# Mutating a nanobody against VapD

The target is the endoribonuclease VapD from Nostocales.

Target sequence: MYAISFDMDIESLKQSYGDPYNNAYGEIKKVLSSHGFTRQQGSVYFGNESVNAVTCVLAVQDLSRRLPWFPVSVRDIRMLRIEENNDLLPAVQANLPNP

Starting nanobody, numbered sequentially along the chain: EVKLVESGGGLVQPGGSLRLSCAASGSIISDLEAGWYRQTPGKQRDLVADIDITGKILYGDSVKGRFTISRDNTKNTVYLQMNSLKPEDTAVYYCYGFLRGRGLYWGQGTQVTVSS

Computed backbone of the complex, before any changes:
Amino acid sequence: MYAISFDMDIESLKQSYGDPYNNAYGEIKKVLSSHGFTRQQGSVYFGNESVNAVTCVLAVQDLSRRLPWFPVSVRDIRMLRIEENNDLLPAVQANLPNP
Amino acid sequence: EVKLVESGGGLVQPGGSLRLSCAASGSIISDLEAGWYRQTPGKQRDLVADIDITGKILYGDSVKGRFTISRDNTKNTVYLQMNSLKPEDTAVYYCYGFLRGRGLYWGQGTQVTVSS
């Protein structure tokens, strides 16, 4: 499974996109969703079963092409190849002694 | 620089078989996520087959069970064995490779035509 994780420079985003700068994340979501990505948390997007390294590269290139403010505002963006995705909520909730 | 050179395309009758080859230079093939896309005129490229650096394989739904991707590290080559070919498999087939830290590379494409 592949994921895309990114970090925006908020000052650059305010200057190039404008206010409210949070609307920019909605535009990013629309582009990534069209390439088979779903937002997991914040700026972390998971690819579906059909996503490969090509999909990730093309999606990022499409962000740059469709969103002129994206290249000047993105601080970091990464493709992550994920072997396992494990839910740790049970570990957080395991705080009561068992009899 | 990574270079990818396809070969093995051509004209084949329905039900026939072809084997495409993608020879890599500038990187060892096991360091690449490699595979094949195909494109028909007026359409976007469709995934045919992908093999990642761990050897995990992914096929497009329309070719699953008929096509087989493989990697030969001795020849630095990725193969696509295409069996039970149908007219809808007619396309230009592009080899690709993704190299960590470098990006995505494409071959020149090879025409496959399935027609009687």

All structures here are computed, and every effect on binding is judged from those models rather than measured.

## Round 1: Asp50Pro and Asp52Gly

What does mutating the binder's aspartate 50 to proline and aspartate 52 to glycine do to affinity? It lowers the predicted affinity, so the starting design remains the parent.

In the parent's CDR2, Asp50 rests against the target's Asn52, and Asp52 grazes the target's Arg81. The variant has no reliable docked arrangement. Proline restricts the backbone while glycine loosens it, and neither has a polar side chain to offer, so either could be responsible.

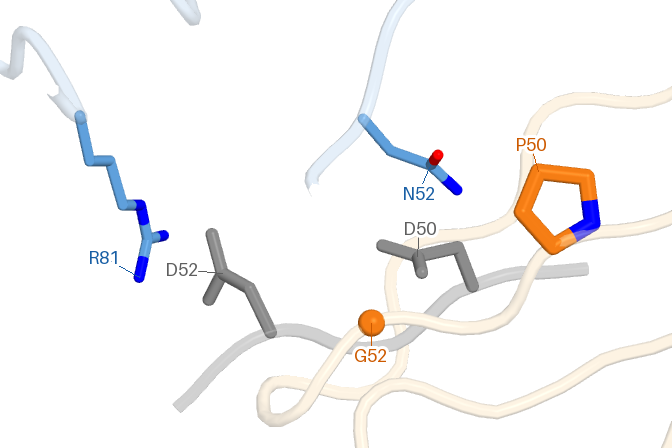
Asp50Pro and Asp52Gly near the target's Asn52 and Arg81, with old side chains in gray, new ones in orange and target residues in blue. Throughout, dashed lines are the polar contacts of just the one model drawn; only those that persist from model to model count as bonds in the text.

## Round 2: Asp31Ile and Ile53Val

Is changing aspartate 31 to isoleucine and isoleucine 53 to valine deleterious to binding? No, it is predicted to be advantageous, and this variant becomes the parent.

Position 31 in CDR1 makes no lasting contact with VapD before or after. In CDR2, Val53 lies against the target's Arg81 just as the larger isoleucine did. Elsewhere, the binder's Leu58 eases away from the target's Ser50. These contacts don't explain the gain, and neither mutation can be credited alone.

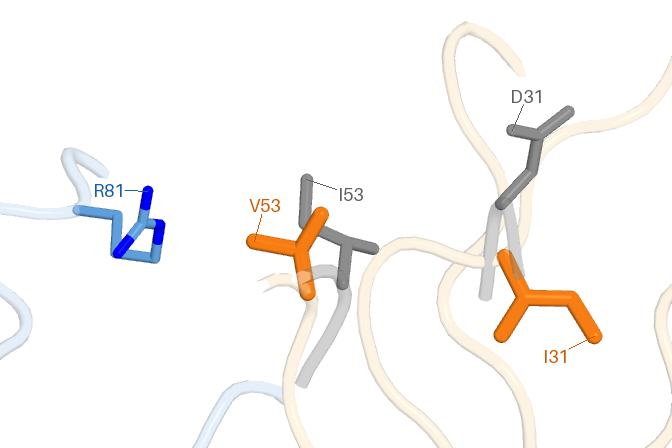
Ile53Val and Asp31Ile, shown with the target's Arg81.

## Round 3: Glu33Trp and Val53Glu

Briefly, what of glutamate 33 to tryptophan with valine 53 to glutamate? They badly impair predicted binding, and the parent stays.

Glu33 in CDR1 hydrogen-bonds to the target's Tyr2 and to the backbone of its Ala53, while nestling against both and against Asn52. Tryptophan is much bulkier and has no carboxylate to reproduce those bonds. A glutamate at 53 might in principle pair with the target's Arg81, but the model cannot place this variant with any certainty.

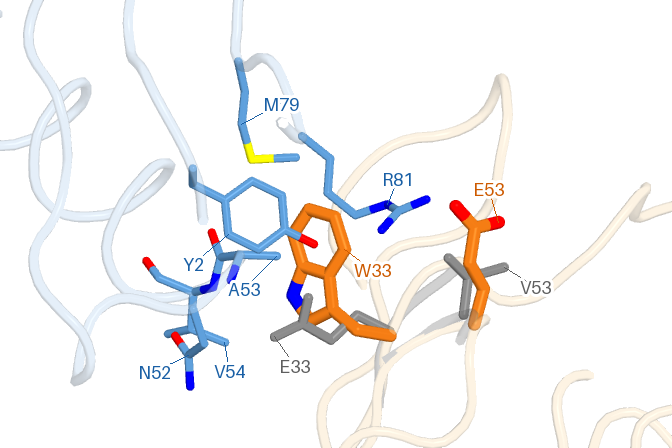
Glu33Trp and Val53Glu laid onto the parent's pose, among the target's Tyr2, Asn52, Ala53 and Arg81.

## Round 4: Thr54Glu and Tyr96Gln

Is the interaction likely to be reinforced by threonine 54 to glutamate and tyrosine 96 to glutamine? No, it is predicted to be severely undermined, and both are dropped.

Thr54 in CDR2 only brushes the target's Arg81 and Glu83, so an acid there faces both attraction and repulsion. Tyr96 in CDR3 lays its ring against Val54, on a target helix. Glutamine would cover that nonpolar side chain poorly, which may be why no dependable complex emerges, though the glutamate could also contribute.

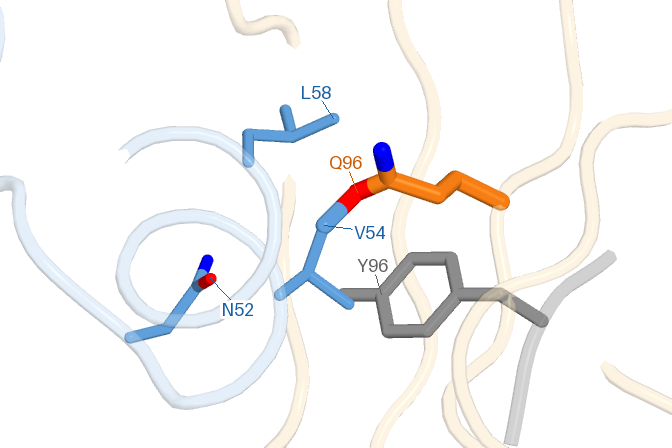
Tyr96Gln beside the target's Asn52, Val54 and Leu58.

## Round 5: Tyr96Leu and Leu104Val

How does predicted affinity change with tyrosine 96 to leucine and leucine 104 to valine? It falls steeply, leaving the parent in place.

Both CDR3 residues touch the target's Val54 in the parent, and Leu104 also reaches its Val57. The replacements are hydrophobic but smaller, and the binding mode becomes uncertain. Greasiness alone seems insufficient here, perhaps because the side chains also need the reach to meet the helix.

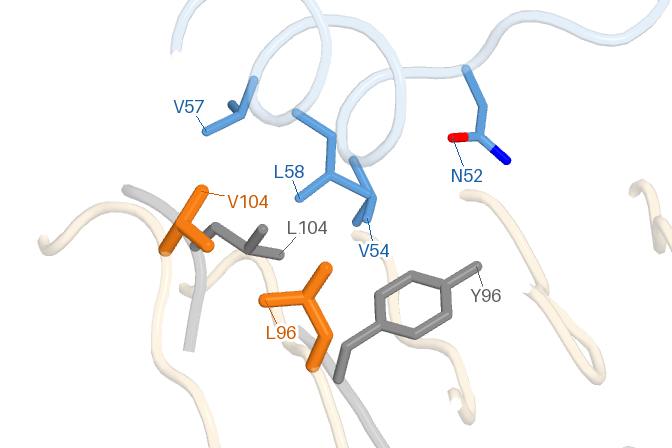
Tyr96Leu and Leu104Val with the target's Asn52, Val54, Val57 and Leu58.

## Round 6: Glu33Ile and Val53Thr

Suppose we change glutamate 33 to isoleucine and valine 53 to threonine: would this be a poorer binder? Yes, a far poorer one by prediction, so neither is kept.

Threonine is close in shape to the valine that leans on the target's Arg81. Isoleucine is the more drastic change, since its side chain cannot hydrogen-bond to the target's Tyr2 or Ala53 backbone. That makes it the likelier reason the model finds no convincing fit, although the pair isn't separated.

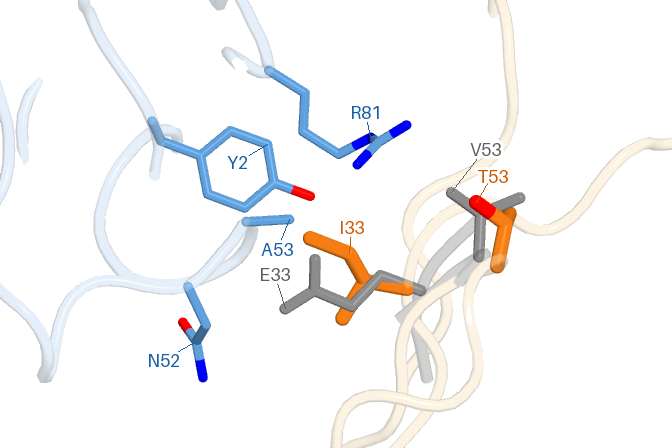
Glu33Ile and Val53Thr overlaid on the parent's pose, near the target's Tyr2, Asn52, Ala53 and Arg81.

## Round 7: Tyr96Arg and Leu104Met

What do tyrosine 96 to arginine and leucine 104 to methionine do to affinity? They lower it sharply in the prediction, and the parent stands.

Methionine keeps a nonpolar, if floppier, side chain where leucine meets the target's Val54 and Val57. Arginine brings a charge to the spot where tyrosine covers that same Val54. Burying a charge against a valine is usually costly, which could account for the lack of a trustworthy complex.

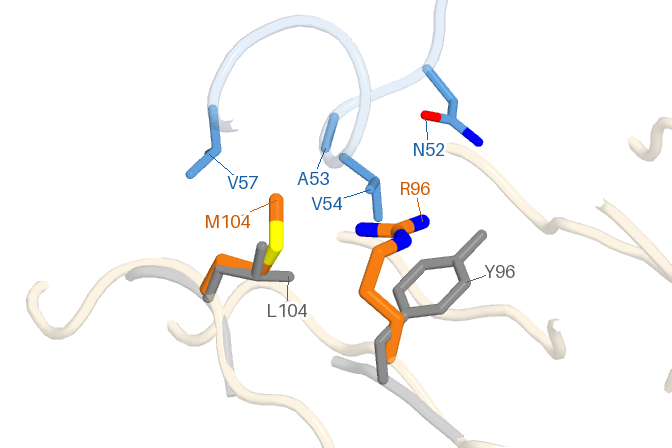
Leu104Met and Tyr96Arg placed on the parent's pose, with the target's Asn52, Ala53, Val54 and Val57.

## Round 8: Tyr96Trp and Phe98Val

Is tyrosine 96 to tryptophan, together with phenylalanine 98 to valine, deleterious to binding? Yes, the prediction is strongly deleterious, and both are discarded.

The parent's Phe98, in CDR3, sits against the target's Ala53 and Met79, spanning a helix and a strand. Valine is probably too short to bridge them, while tryptophan could crowd the place where Tyr96 meets the target's Val54. With the docking unresolved, either explanation remains open.

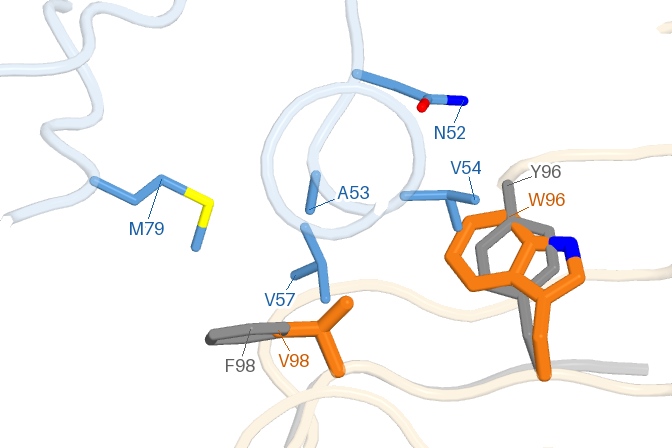
Phe98Val and Tyr96Trp by the target's Ala53, Val54, Val57 and Met79.

## Round 9: Glu33Arg and Leu104Gly

In short, how do glutamate 33 to arginine and leucine 104 to glycine affect binding? They are predicted to impair it greatly, so the parent is unchanged.

Arginine reverses the charge at 33 and puts hydrogen-bond donors where an acceptor meets the target's Tyr2 and Ala53 backbone. Glycine removes the side chain that covers the target's Val54 and Val57. Polar and nonpolar contacts are both at risk, and the variant finds no clear seat on VapD.

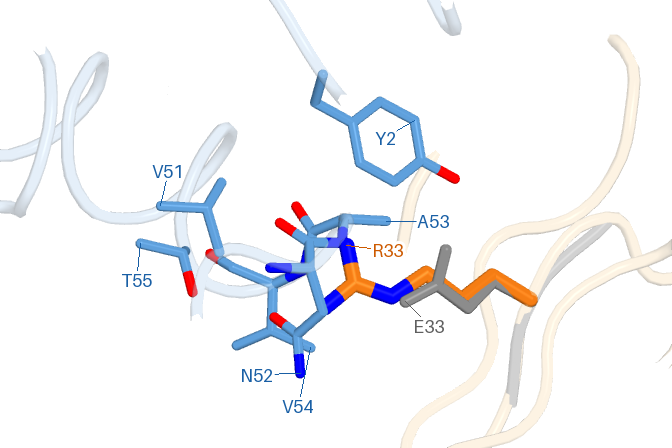
Glu33Arg superimposed on the parent's pose, near the target's Tyr2, Asn52, Ala53 and Val54.

## Round 10: Asp50Arg and Phe98Met

Are aspartate 50 to arginine and phenylalanine 98 to methionine likely to reinforce the interaction? No, they are expected to undermine it heavily, and neither goes forward.

In this parent, Asp50 both touches and hydrogen-bonds to the target's Asn52. Arginine is much longer and unlikely to preserve that geometry. Methionine is hydrophobic, but lacks the flat, rigid face that Phe98 presents to the target's Ala53 and Met79. The modelled complex is too uncertain to show what either does.

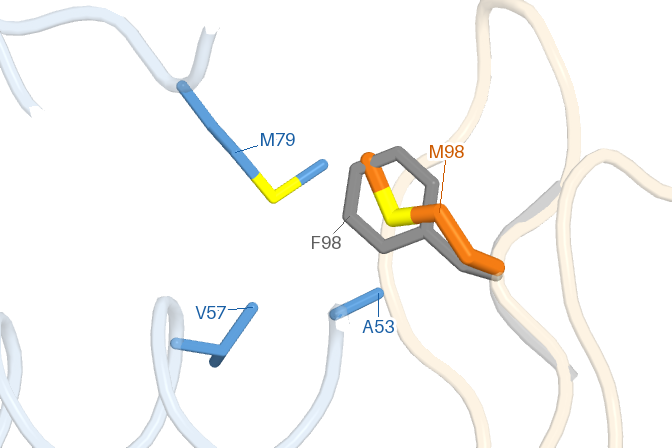
Phe98Met laid onto the parent's pose, facing the target's Ala53, Val57 and Met79.

## Round 11: Val53Arg and Leu58Phe

What happens to predicted affinity with valine 53 to arginine and leucine 58 to phenylalanine? It drops a long way, and the parent is retained.

Val53 contacts the target's Arg81, so an arginine there could set two positive charges side by side. Leu58 in CDR2 skims the target's Glu49 and Ser50, a polar loop with little obvious use for an aromatic ring. Repulsion is a plausible cause, but there is no credible docked structure to confirm it.

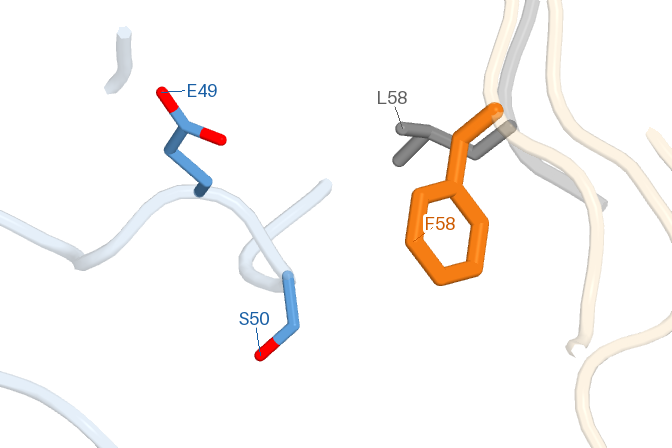
Leu58Phe next to the target's Glu49 and Ser50.

## Round 12: Glu33Thr and Leu58Val

Suppose the binder carried glutamate 33 to threonine and leucine 58 to valine: would it bind less well? Yes, much less well according to the model, and both are set aside.

Threonine can hydrogen-bond, but is probably too short to reach the target's Tyr2 and Ala53 backbone as glutamate does. Valine trims a residue that has only glancing contact with the target's Glu49 and Ser50. Position 33 is therefore the stronger suspect for the ill-defined binding mode.

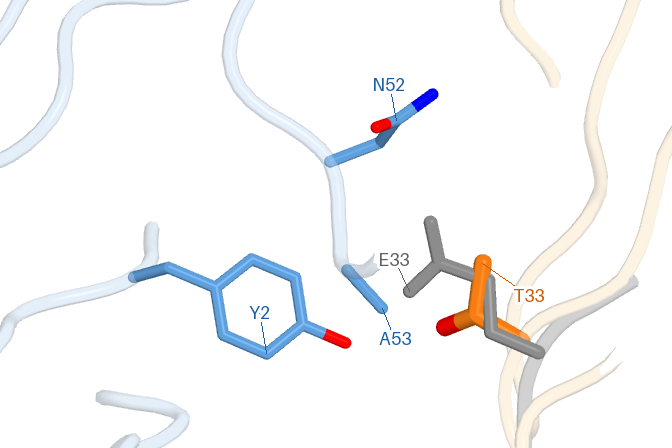
Glu33Thr on the parent's pose, with the target's Tyr2, Asn52 and Ala53.

## Round 13: Glu33Arg and Asp50Tyr

What is the effect on affinity of glutamate 33 to arginine plus aspartate 50 to tyrosine? Predicted affinity is far lower, so the parent carries on.

The two acids flank the target's Asn52, with Asp50 hydrogen-bonding to it and Glu33 bonding to the target's Tyr2 and Ala53. Replacing both with bulky side chains probably disrupts this compact polar network. As with the earlier arginine at 33, the model settles on no firm placement.

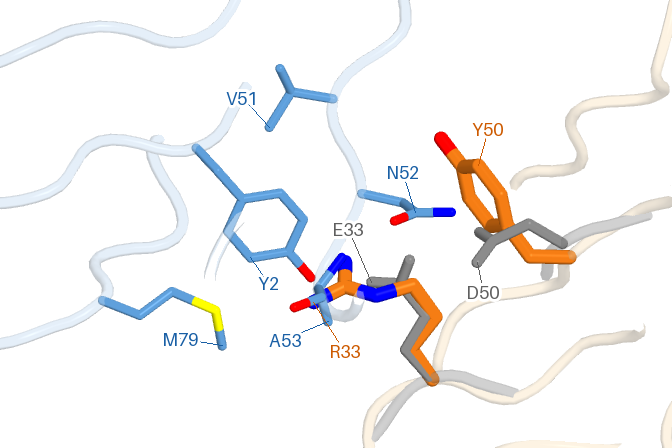
Glu33Arg and Asp50Tyr overlaid on the parent's pose, around the target's Tyr2, Asn52 and Ala53.

## Round 14: Glu33Tyr and Leu104Tyr

Would glutamate 33 to tyrosine and leucine 104 to tyrosine harm binding? Yes, the predicted harm is large, and neither is adopted.

Tyrosine has a hydroxyl, but holds it at the end of a rigid ring, a poor mimic of the carboxylate that engages the target's Tyr2 and Ala53. At 104, the same ring may overfill the space beside the target's Val54 and Val57. Both ideas are inferences, since the variant's docking is unreliable.

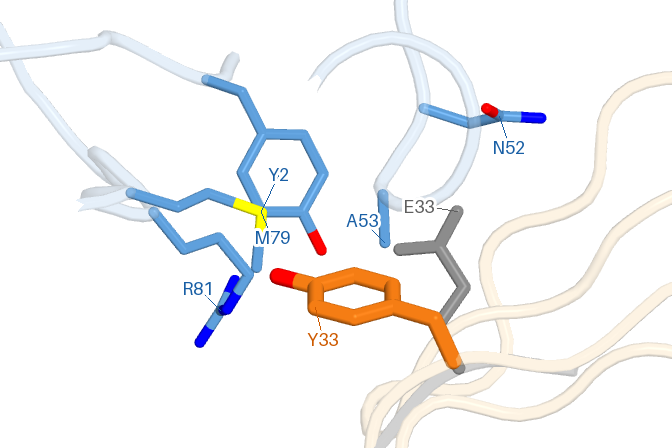
Glu33Tyr set onto the parent's pose, near the target's Tyr2, Ala53, Met79 and Arg81.

## Round 15: Glu33Phe and Leu58Arg

Briefly, what do glutamate 33 to phenylalanine and leucine 58 to arginine mean for binding? The model predicts a major impairment, and the parent holds.

Arginine at 58 could conceivably reach the target's Glu49, but no well-defined complex appears. Phenylalanine gives up the side-chain hydrogen bonds to the target's Tyr2 and Ala53. Small, large, polar and nonpolar replacements at 33 have now all fared badly, always alongside another mutation, which suggests that glutamate itself matters.

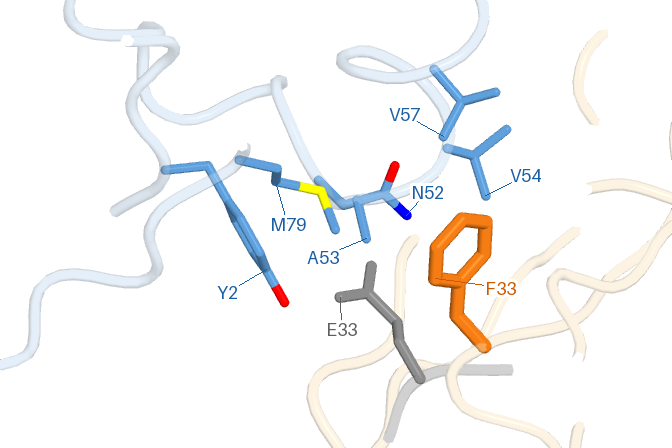
Glu33Phe among the target's Tyr2, Asn52, Ala53 and Met79.

## Round 16: Thr54Gln and Leu104Lys

Is the interaction likely to be strengthened by threonine 54 to glutamine and leucine 104 to lysine? No, it is predicted to be much weakened, so both are left behind.

Glutamine offers a neutral polar group where threonine lightly touches the target's Arg81 and Glu83. Lysine puts a charge where leucine meets the target's Val54 and Val57. That mismatch seems the likelier reason the model cannot position the binder, though glutamine isn't cleared.

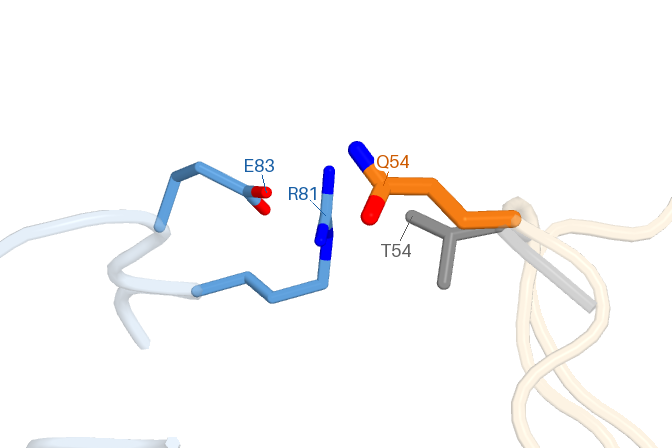
Thr54Gln laid onto the parent's pose, beside the target's Arg81 and Glu83.

## Round 17: Thr54Asp and Leu58Gln

How does predicted affinity respond to threonine 54 to aspartate and leucine 58 to glutamine? It rises, and this variant becomes the new parent.

Both positions previously made only marginal contact. Asp54 now forms a salt bridge with the target's Arg81, despite lying near the like-charged Glu83. Gln58 settles against the target's Ser50 and hydrogen-bonds to its backbone, which a leucine side chain cannot do. The binder's Asp52 also gains a salt bridge to Arg81, while its Asp50 and Val53 lose their packing against the target's Asn52 and Arg81, respectively.

The new polar pairings plausibly outweigh those losses, though the credit can't be divided. The similar glutamate at 54 in round 4 may have been too long, or simply masked by the loss of Tyr96.

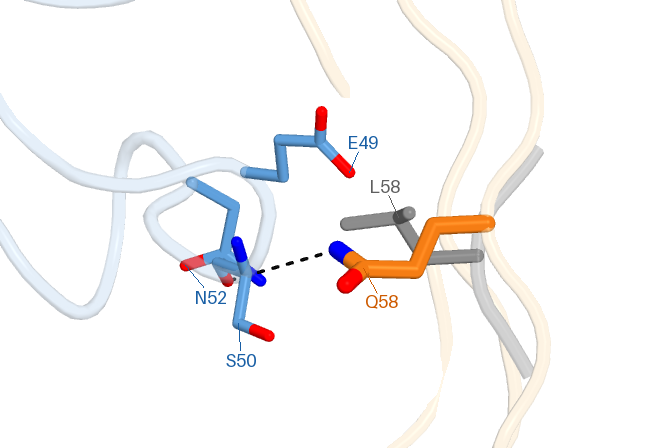
Leu58Gln with the target's Glu49, Ser50 and Asn52.

## Round 18: Ala34Met and Asp52Thr

Suppose we add alanine 34 to methionine and aspartate 52 to threonine: would this become a poorer binder? No, a better one is predicted, and both mutations join the parent.

Thr52 trades aspartate's salt bridge with the target's Arg81 for a hydrogen bond and close packing against it. With Asp54 nearby to pair with that arginine, a second acid may be unnecessary. Position 34 in CDR1 has no persistent target contact as either residue, but the binder's Leu32 now rests on the target's Tyr2 and Arg81. Methionine might shift the loop from within, although its effect isn't isolated from threonine's.

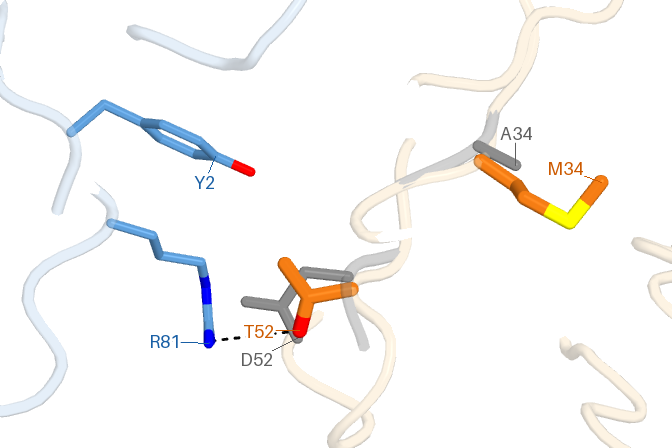
Asp52Thr and Ala34Met, shown with the target's Tyr2 and Arg81.

## Round 19: Gln58Lys and Phe98Pro

What do glutamine 58 to lysine and phenylalanine 98 to proline do to affinity? They lower predicted affinity drastically, and the parent is kept.

Lysine replaces the amide that bonds to the target's Ser50 backbone. Proline removes a ring that now touches the target's Ala53, Val57 and Met79, and may distort CDR3 as well. The proline looks the more damaging, but the variant yields no believable complex in which to check.

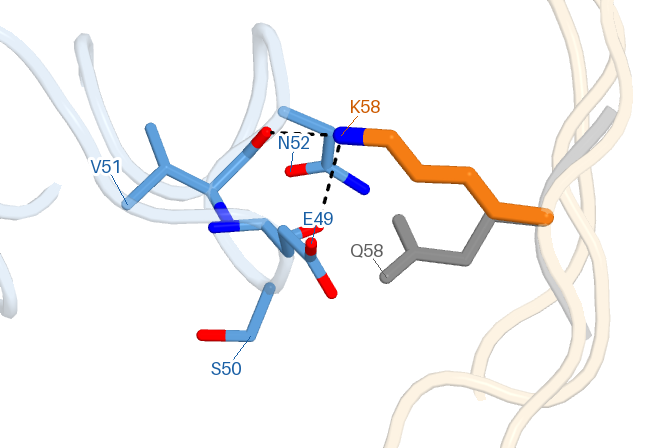
Gln58Lys near the target's Glu49, Ser50, Val51 and Asn52.

## What VapD wants from a binder

The best design comes from round 18 and carries Asp31Ile, Ala34Met, Asp52Thr, Ile53Val, Thr54Asp and Leu58Gln. Its interface is modelled with confidence, and it is predicted to bind far better than the starting nanobody.

Final sequence: EVKLVESGGGLVQPGGSLRLSCAASGSIISILEMGWYRQTPGKQRDLVADITVDGKIQYGDSVKGRFTISRDNTKNTVYLQMNSLKPEDTAVYYCYGFLRGRGLYWGQGTQVTVSS

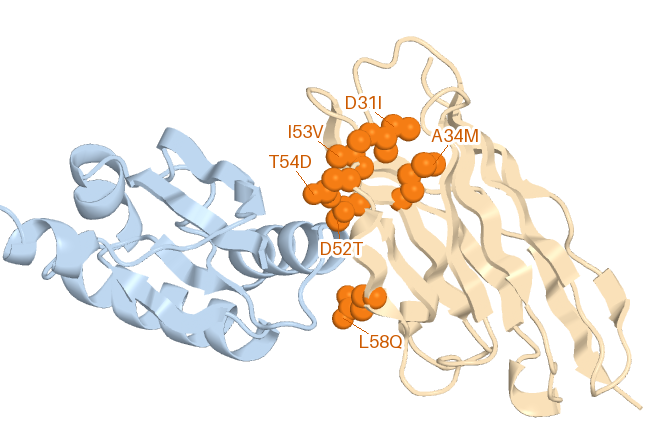
The final complex, with the target in pale blue, the binder in pale orange and side chains that differ from the start as orange spheres.

Because mutations came in pairs, the preferences at single positions are inferences. The predictions favor a closely fitted hydrophobic cover for the target's helix. The binder's Tyr96 and Leu104, with framework residues Tyr37 and Trp106, gather on the target's Val54. Leu104 and Phe98 meet the target's Val57, and Phe98 extends to its Ala53 and Met79.

Beside that patch, they favor precise hydrogen bonding: glutamate at binder position 33 for the target's Tyr2 and Ala53 backbone, Asp50 and Tyr37 for the target's Asn52, and glutamine at 58 for its Ser50 backbone. Around the target's Arg81, they favor an aspartate at 54 for the salt bridge and a small hydroxyl side chain at 52, with the binder's Leu32 packed alongside.

The models argue against replacing the binder's Glu33 or Asp50, against shrinking, enlarging or charging its residues at 96, 98 and 104, and, more tentatively, against a positive charge facing the target's Arg81. The predicted gains come from adjusting the edges of the interface while leaving that core intact.